Designing a Minibinder Against Pyruvate Formate Lyase Activating Enzyme

The target is pyruvate formate lyase activating enzyme from Promicromonosporaceae, and the binder is a minibinder of 79 residues.

Target sequence: MPTRQSPPLRLAGFVPFSPVDRPGRLVATAFTQGCPWRCTYCHNPSLQEVRRPPGATWQEVLDHLGRRRGLLDGLVVSGGEPTLQPGLPDACRDVHDLGLEVGLHTGGAWPDRLARVLPHVDWVALDIKAPPRRYARVTGAGPSGAAAWRSLGLVLASGVDHEVRTTVDPTVHSREDVLAIGAWLTGAGVERWVLQEARPDGADPLWARRLRGRRLADVLRDDDLPGVERRVA

Starting binder sequence: MSEEEKLALRQLRFWRRNVAGKSLEEQKKIMKEKFSREELQSLVNLDSDSVQKVIDSDDDEDNEDDFFRLLFLVIRILR

The predicted pose of the binder on its target:
């Protein structure tokens, strides 16, 4: 039997059944611990910490997947930022050894690591949060734009099945900002782009107050970006 | 700078001077005539430190945007 070359994924937890984390699939979703970014609208701030004790083990996830092979289509690895974890390629192989698919949710913070994991995933949801030069306003991190946009390039070059997602935060995004993201994504050749509404639940309380109940419809007109899916509430 | 980083910078300067603003089909044609497939693949293969060095090589505020416009053009050519 091959020796494992990296540590198991460090998980904050998992959801045993999700119909929403990969559209058109029923999956389990594992949430990795740790994220290099501090996004304004982060729905799970507790996942940002790197040194938090794990809430689940990788073996528990594999055991669940094994028992449910006839029901589940696979696993989605989400969380903070899964590419932070050196064990991600081995984890993808473990899931494939069960005959199941792997999806990945990523912000693209580590494009060199993403490049190494892409051959092992069946689907990617990549977050694009801003035009390249405006990224730090959303992520709180200096060179995050170059990282995220290079990660988009890697996803496109790989040919992996994917969607691009943008969470629209009225406290940092104007209408013009969102339209600019769309222009960039069209220029890059992205065909599946989804706009998501920033939600106050679970987020930083100060940010939630600054949101003042604003919705996606307060940023974009109904006729903006025809054909782009909007995921609200 | 590495040889790959110098090549990327040459590609970016050439693109900015001779290619930017033209139709997509014209841009593809000009870049394919000037650079080999291997030279174009070199741009896509840059690691993160190298990308940052190329982006930071010019104080022009548009340099980062231009780099990504070039990158996505090259990805379309190589597909």
């Amino acid at each position: 039997m091959p020796t494992r070359q990296s540590p198991p994924l460090r998980l904050a937890g998992f959801v045993p059944f999700s119909p929403v984390d990969r559209p058109g699939r029923l999956v389990a979703t594992a949430f990795t611990q740790g994220c290099p970014w501090r996004c304004t609208y982060c729905h799970n701030p507790s996942l940002q910490e790197v040194r938090r004790p794990p809430g689940a083990t990788w073996q528990e996830v594999l055991d669940h997947l094994g028992r449910r092979r006839g029901l589940l289509d696979g696993l989605v690895v989400s969380g903070g930022e899964p590419t932070l974890q050196p064990g991600l390629p081995d984890a993808c192989r473990d899931v494939h050894d069960l005959g199941l698919e792997v999806g990945l949710h990523t912000g693209g913070a580590w494009p060199d690591r993403l490049a190494r994991v892409l051959p092992h995933v069946d689907w990617v949801a990549l977050d694009i949060k801003a035009p390249p030069r405006r990224y730090a306003r959303v992520t709180g991190a200096g060179p995050s734009g170059a990282a995220a946009w290079r990660s988009l390039g890697l996803v496109l070059a790989s040919g992996v099945d994917h969607e691009v997602r943008t969470t629209v935060d009225p406290t940092v995004h104007s209408r013009e900002d969102v339209l600019a993201i769309g222009a960039w994504l069209t220029g890059a050749g992205v065909e599946r782009w989804v706009l998501q509404e920033a939600r106050p639940d679970g987020a930083d309380p100060l940010w939630a107050r600054r949101l003042r109940g604003r919705r996606l419809a307060d940023v974009l007109r109904d006729d903006d970006l025809p054909g782009v899916e909007r995921r609200v509430a | 700078m590495s040889e790959e980083e110098k090549l990327a910078l040459r590609q970016l300067r050439f693109w900015r001077r001779n290619v930017a603003g033209k139709s997509l089909e014209e841009q593809k044609k000009i870049m394919k005539e000037k650079f080999s497939r291997e030279e174009l693949q070199s741009l896509v293969n840059l690691d993160s430190d190298s990308v940052q060095k190329v982006i930071d090589s010019d104080d022009d505020e548009d340099n980062e945007d231009d780099f990504f416009r070039l990158l996505f053009l090259v990805i379309r050519i190589l597909r």

Every structure here is modelled, and every change in binding is a computer's estimate from those modelled interfaces, not a measurement.

Design 1. When F68N and F72L are applied together to the starting design, the baseline here, predicted contact with the target should weaken greatly. Both positions lie on helix 5 of the binder. In the baseline, F68 rests against P132, A146, W149, R150 and W184 of the target, while F72 reaches W149, L152, G153, L156 and A188. In the variant neither new side chain is placed with confidence, so its contacts cannot be read. A likely reason is that N68 puts a small polar group where a large aromatic ring met mostly nonpolar surface. F72L is a milder change, but the pair cannot be separated. The starting design remains the baseline.

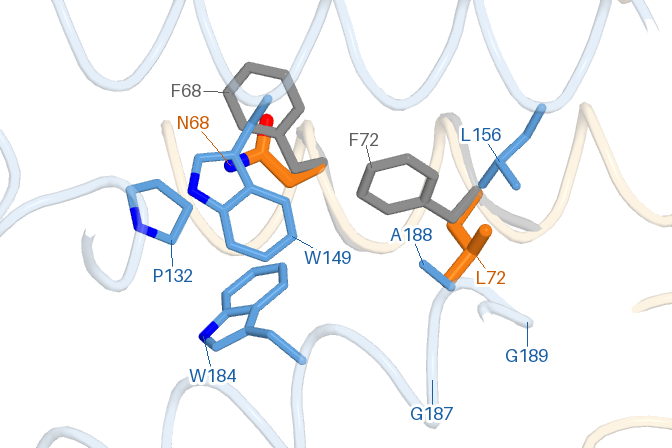
Close-up of F68N and F72L laid onto the earlier design's pose, with the old side chains gray, the new ones orange and target residues P132, W149, L156, W184, G187, A188 and G189 blue. The close-ups each come from a single predicted structure, whose polar contacts are dashed; the text counts only contacts that most of the models share.

Design 2. As a result of L71F, made alone, predicted affinity increases. L71, also on helix 5, has no steady contact with the target. F71 lies against target R150 and G153, so a position that was idle now takes part in the interface. The larger aromatic side chain probably helps by covering more of the target's surface. The gain comes despite some losses nearby: E64 and F68 no longer touch target P132, and D65 no longer lies against R133, though its salt bridge with that residue stays. L71F is carried forward, and this design becomes the baseline.

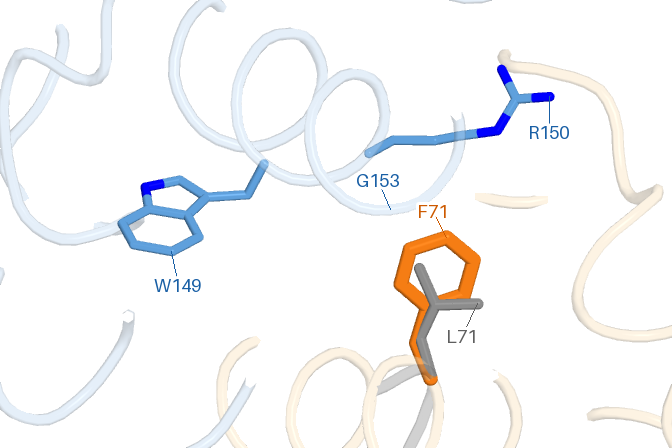
Close-up of L71F with target residues W149, R150 and G153.

Design 3. In the variant carrying D62W and F68Y, predicted recognition of the target is far poorer than in the baseline. D62, near the start of helix 5, forms a salt bridge with target R133; W62 makes no steady contact at all. Y68 keeps R150 and W184 and gains a hydrogen bond to the backbone of A146, but loses its contact with W149. Elsewhere, S48 loses its hydrogen bond to R150, and E61 loses its backbone hydrogen bond to R133. The loss of a negative charge facing R133 may contribute, but two replacements arrive together and neither can be blamed alone. The baseline is unchanged.

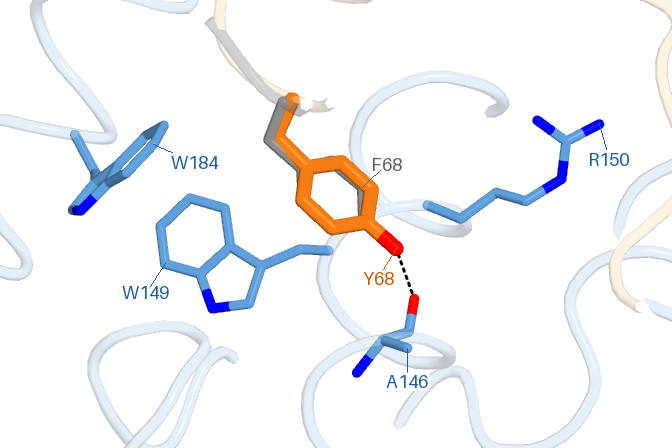
Close-up of F68Y with target residues A146, W149, R150 and W184.

Design 4. Assuming the binder acquires E61R and D65E, the complex with the target is predicted to be about as stable as before. E61 sits in the loop before helix 5, where its backbone hydrogen-bonds to target R133. R61 makes only slight contact with R133, as might be expected when two positive charges meet. E65 keeps the salt bridge with R133 and the contact with W184, and also lies against R133. Glutamate carries the same charge as aspartate, which probably explains why this role survives. With no clear gain, the baseline stays as it was.

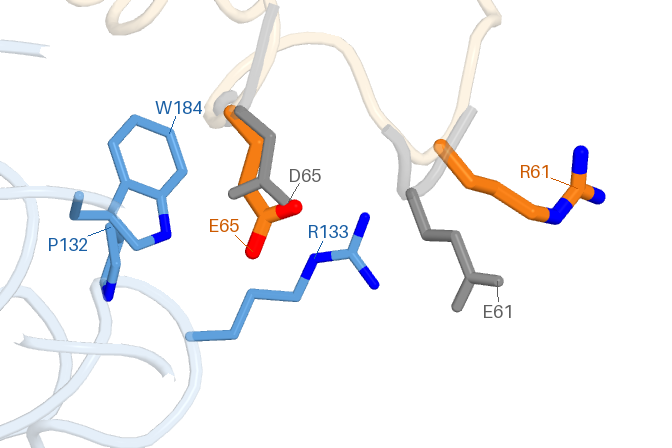
Close-up of D65E and E61R with target residues P132, R133 and W184.

Design 5. D65S and R76T, made together, leave the predicted affinity lower than the baseline's. S65 still touches target W184 but gives up the salt bridge with R133, since serine has no charge. R76, near the end of helix 5, uses its side chain to hydrogen-bond to the backbone of T186 and G187; T76 is shorter and makes only slight contact with A188. The backbone hydrogen bond from E61 to R133 is lost as well. Contacts disappear at both ends of the helix, so the drop cannot be assigned to one replacement. The baseline is kept.

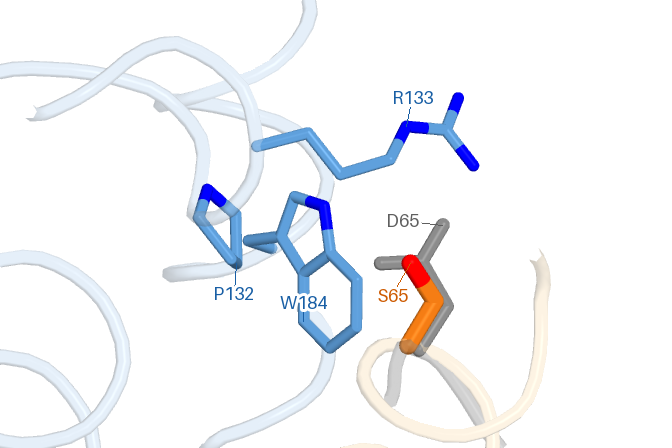
Close-up of D65S with target residues P132, R133 and W184.

Design 6. When F68M and R76S are applied, predicted contact with the target should weaken. M68 still touches target W149 and W184 but loses A146 and R150. S76 has no steady contact, so the hydrogen bonds to the backbone of T186 and G187 are gone. There is some compensation: E64 now lies against A146 and hydrogen-bonds to its backbone, and D65 lies against R133. I75, however, loses L156. Serine is probably too short to replace arginine's reach, but the share of each replacement in the result is unknown. The baseline stands.

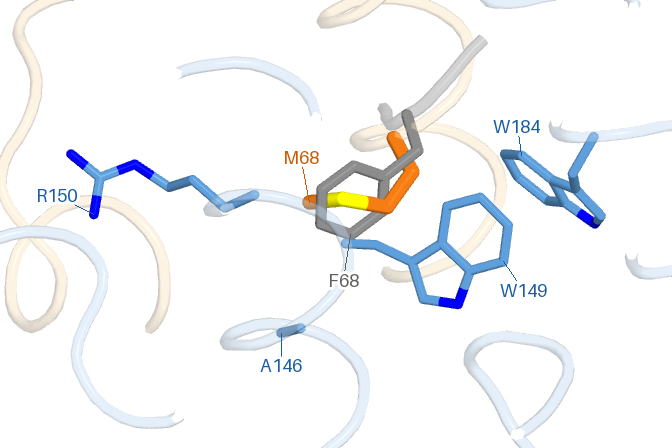
Close-up of F68M with target residues A146, W149, R150 and W184.

Design 7. As a result of S48D and V51A, predicted affinity increases. Both residues are on helix 4 of the binder. S48 hydrogen-bonds to target D112 and R150. D48 keeps its backbone hydrogen bond to D112, adds a side-chain hydrogen bond to the backbone of D112, touches P111 and forms a salt bridge with R150. The new negative charge suits R150, though it also lies close to the like charge of D112. A51 still touches R150, as V51 did, despite its smaller size. The salt bridge is a plausible source of the gain, but V51A cannot be ruled out as a contributor. Both replacements are carried forward in the new baseline.

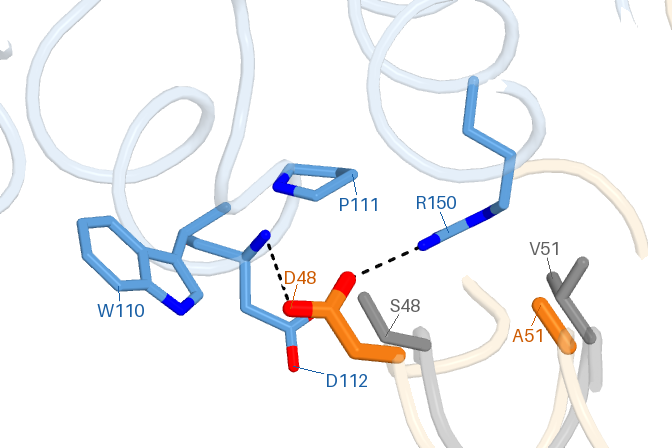
Close-up of S48D and V51A with target residues W110, P111, D112 and R150.

Design 8. In the variant carrying L46H and D65Q, predicted recognition of the target is far poorer than in the baseline. L46, in the loop before helix 4, meets target R150 through a backbone hydrogen bond, and H46 keeps it. Q65 still touches W184 but loses both the salt bridge and the other contact with R133. F68 also loses P132. Glutamine is close to glutamate in size but has no charge, so the lost attraction to R133 is a reasonable suspect. The contacts do not show whether H46 adds to the harm. The baseline does not change.

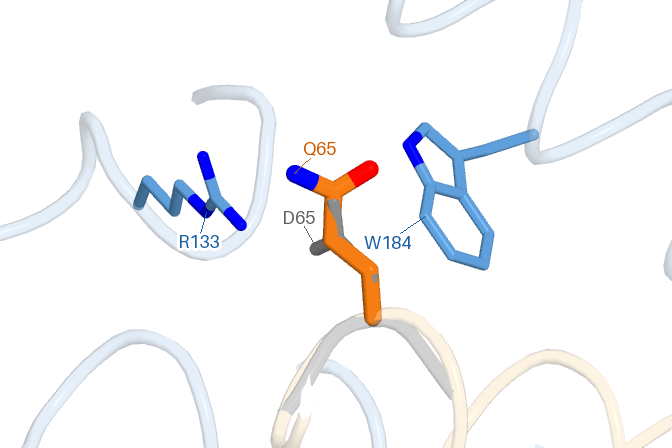
Close-up of D65Q with target residues R133 and W184.

Design 9. Assuming the binder acquires E64M and F68L, the complex with the target is predicted to be more stable. E64, on helix 5, makes only slight contact with target P132, R133 and A146, whereas M64 lies firmly against all three. L68 keeps P132, W149 and W184 but gives up A146 and R150. F67, which was not replaced, now touches R150. A flexible nonpolar side chain at position 64 probably suits P132 and A146 better than a charged one does. Since the two replacements come together, it is not known whether L68 helps or is merely tolerated. Both are carried forward, and this design is the new baseline.

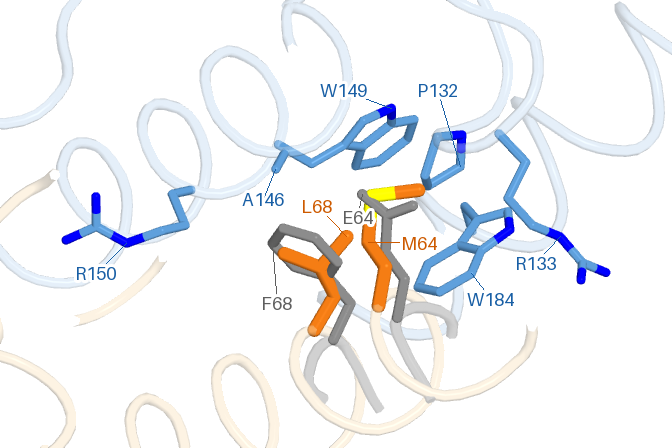
Close-up of F68L and E64M with target residues P132, R133, A146, W149, R150 and W184.

Design 10. L46M, made alone, leaves the predicted affinity about level with the baseline's. Position 46 hydrogen-bonds to target R150 through its backbone both before and after. Its side chain has no recorded contact with the target in either form, which probably explains why exchanging one nonpolar side chain for another matters so little. The baseline keeps L46.

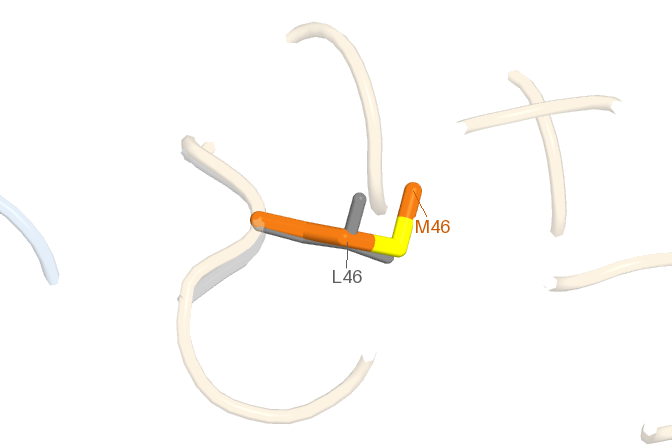
Close-up of L46M, where no target residue is close enough to be drawn.

Design 11. When D62Y and R76T are applied, predicted contact with the target should persist about unchanged. Y62 loses the salt bridge with target R133 but lies against the same residue. T76 makes no steady contact, so the hydrogen bonds to the backbone of T186 and G187 disappear, as does the backbone hydrogen bond from E61 to R133. The tyrosine ring may make up for part of what the charge provided. Whatever the balance, this pair of losses carries little predicted cost, and the baseline remains in place.

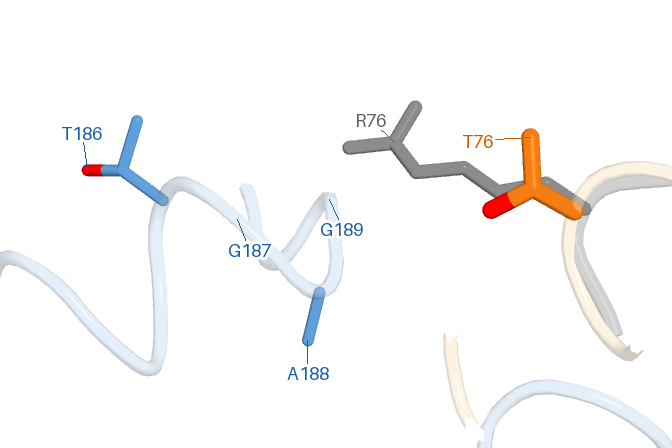
Close-up of R76T with target residues T186, G187, A188 and G189.

Design 12. As a result of I75M, made alone, predicted affinity decreases. I75, on helix 5, rests against target G153 and A157. M75 keeps both and adds L154, so its own contacts do not explain the drop. The losses are elsewhere: F67 no longer touches R150, and F72 no longer touches L156. The longer side chain may disturb how its neighbors fit. The baseline retains I75.

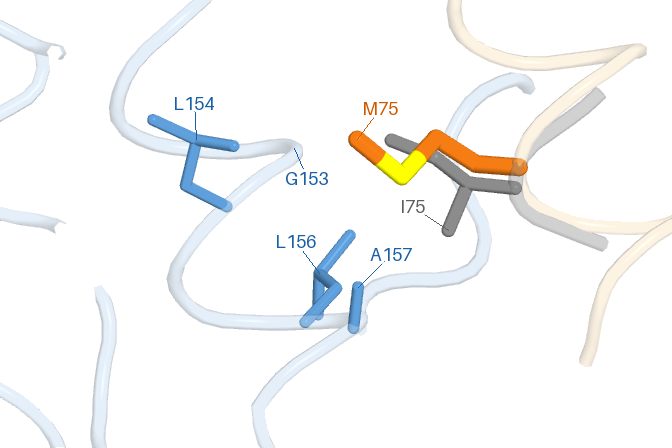
Close-up of I75M with target residues G153, L154, L156 and A157.

Design 13. In the variant carrying R76Q and R79K, predicted recognition of the target is about equal to that of the baseline. Q76 keeps the hydrogen bond to the backbone of G187 but loses the one to T186. R79, at the binder's end, makes slight contact with L156 and A157, and K79 makes slight contact with L156 only. Glutamine can still hydrogen-bond, and lysine keeps arginine's positive charge, so both changes are mild. Neither is carried forward.

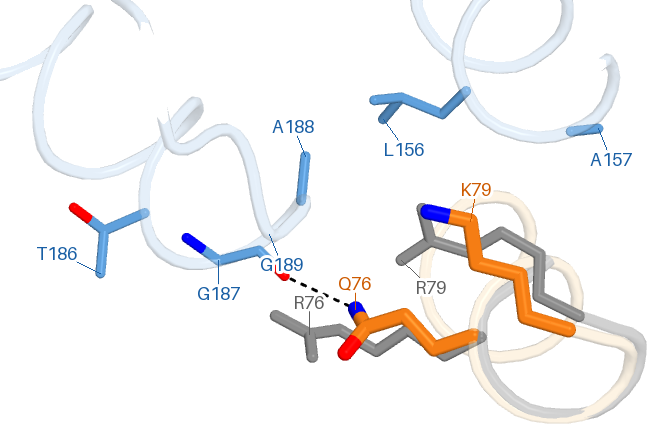
Close-up of R76Q and R79K with target residues L156, A157, T186, G187, A188 and G189.

Design 14. Assuming the binder acquires R17E and D65E, the complex with the target is predicted to be about as stable as before. Position 17, on helix 1, has no steady contact with the target in either form, even though its charge is reversed. E65 keeps everything D65 had: contact with R133 and W184, and the salt bridge with R133. The backbone hydrogen bond from E61 to R133 is lost without a clear penalty. Retaining the negative charge at position 65 probably matters more than the length of the side chain. The baseline is unchanged.

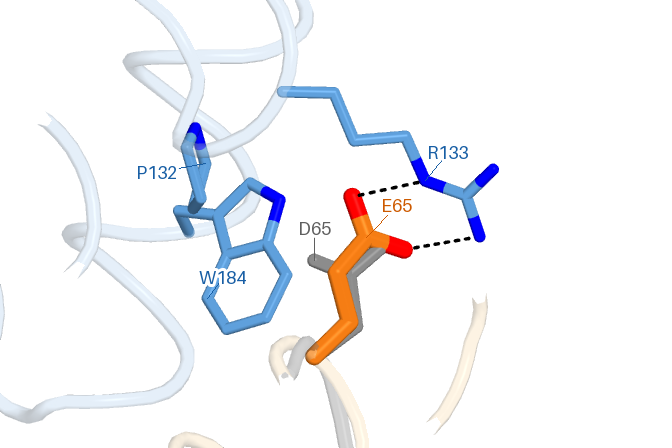
Close-up of D65E with target residues P132, R133 and W184.

Design 15. L68E, made alone, leaves the predicted affinity far below the baseline's. L68 rests against target P132, W149 and W184. E68 is not placed with confidence, so no new contacts can be described. The likely reason is that a charged side chain is poorly suited to a site lined by proline and two tryptophans. Because nothing else changes, the result belongs to this position. The baseline keeps L68.

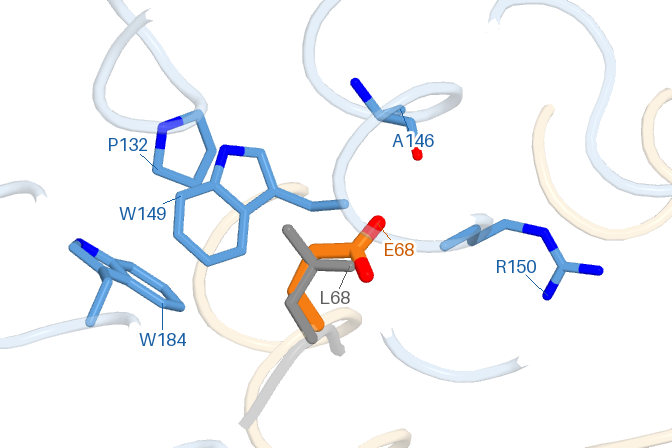
Close-up of L68E with target residues P132, A146, W149, R150 and W184.

Design 16. When F67E and L68Q are applied, predicted contact with the target should weaken greatly. F67 lies against target R150, and L68 against P132, W149 and W184; neither replacement is placed with confidence. Two neighboring nonpolar side chains give way to polar ones, which probably removes much of the greasy contact here. E67 might have been expected to attract R150, but the model shows no dependable sign of it. The two effects cannot be separated, and the baseline stands.

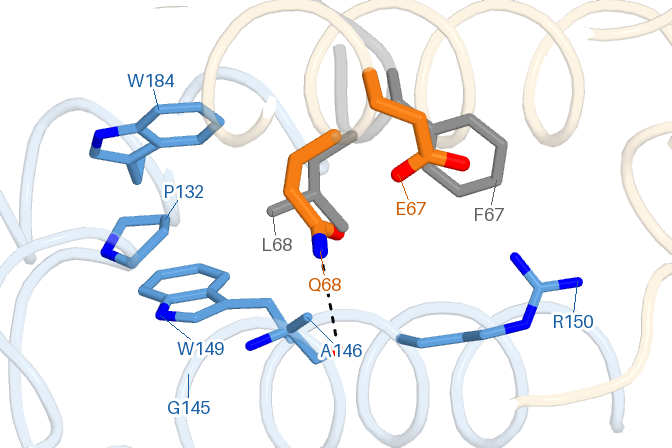
Close-up of L68Q and F67E with target residues P132, G145, A146, W149, R150 and W184.

The best design is therefore the one reached at design 9, carrying S48D, V51A, E64M, F68L and L71F. It is predicted to bind far better than the starting design.

Final binder sequence: MSEEEKLALRQLRFWRRNVAGKSLEEQKKIMKEKFSREELQSLVNLDDDSAQKVIDSDDDEDNMDDFLRLFFLVIRILR

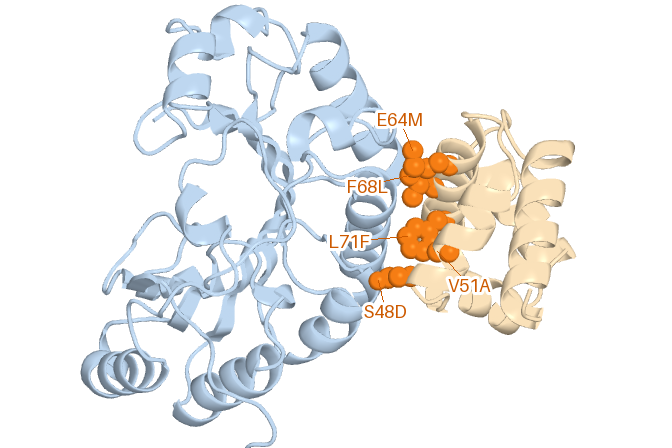
The whole final complex, with the target pale blue, the binder pale orange and the side chains that differ from the start shown as orange spheres.

What this target appears to want is a largely nonpolar helix flanked by negative charges. Helix 5 of the binder carries most of the interface. At position 68, the predictions favor a nonpolar side chain against target P132, W149 and W184. Leucine is accepted alongside E64M, glutamate alone is strongly disfavored, and every variant with a polar residue there fares far worse. Position 71 favors phenylalanine over leucine, and position 75 favors isoleucine over methionine. Methionine at 64 looks suitable, though it was tried only with F68L. F72 makes broad contact and is sensibly kept, but its own importance was never isolated.

Target R133 and R150 call for negative charge. At position 65, aspartate and glutamate both hold R133, while the uncharged replacements appear only in weaker designs, always with a second change. Aspartate at 48 is promising against R150, with the same caution about V51A. Position 62 is less strict, since tyrosine there, paired with R76T, costs little.

Hydrogen bonds from position 76 seem useful but not essential, and the side chain at 46 can be leucine or methionine. The predictions advise most clearly against putting charge into the nonpolar site at 68, and more tentatively against removing it from 65.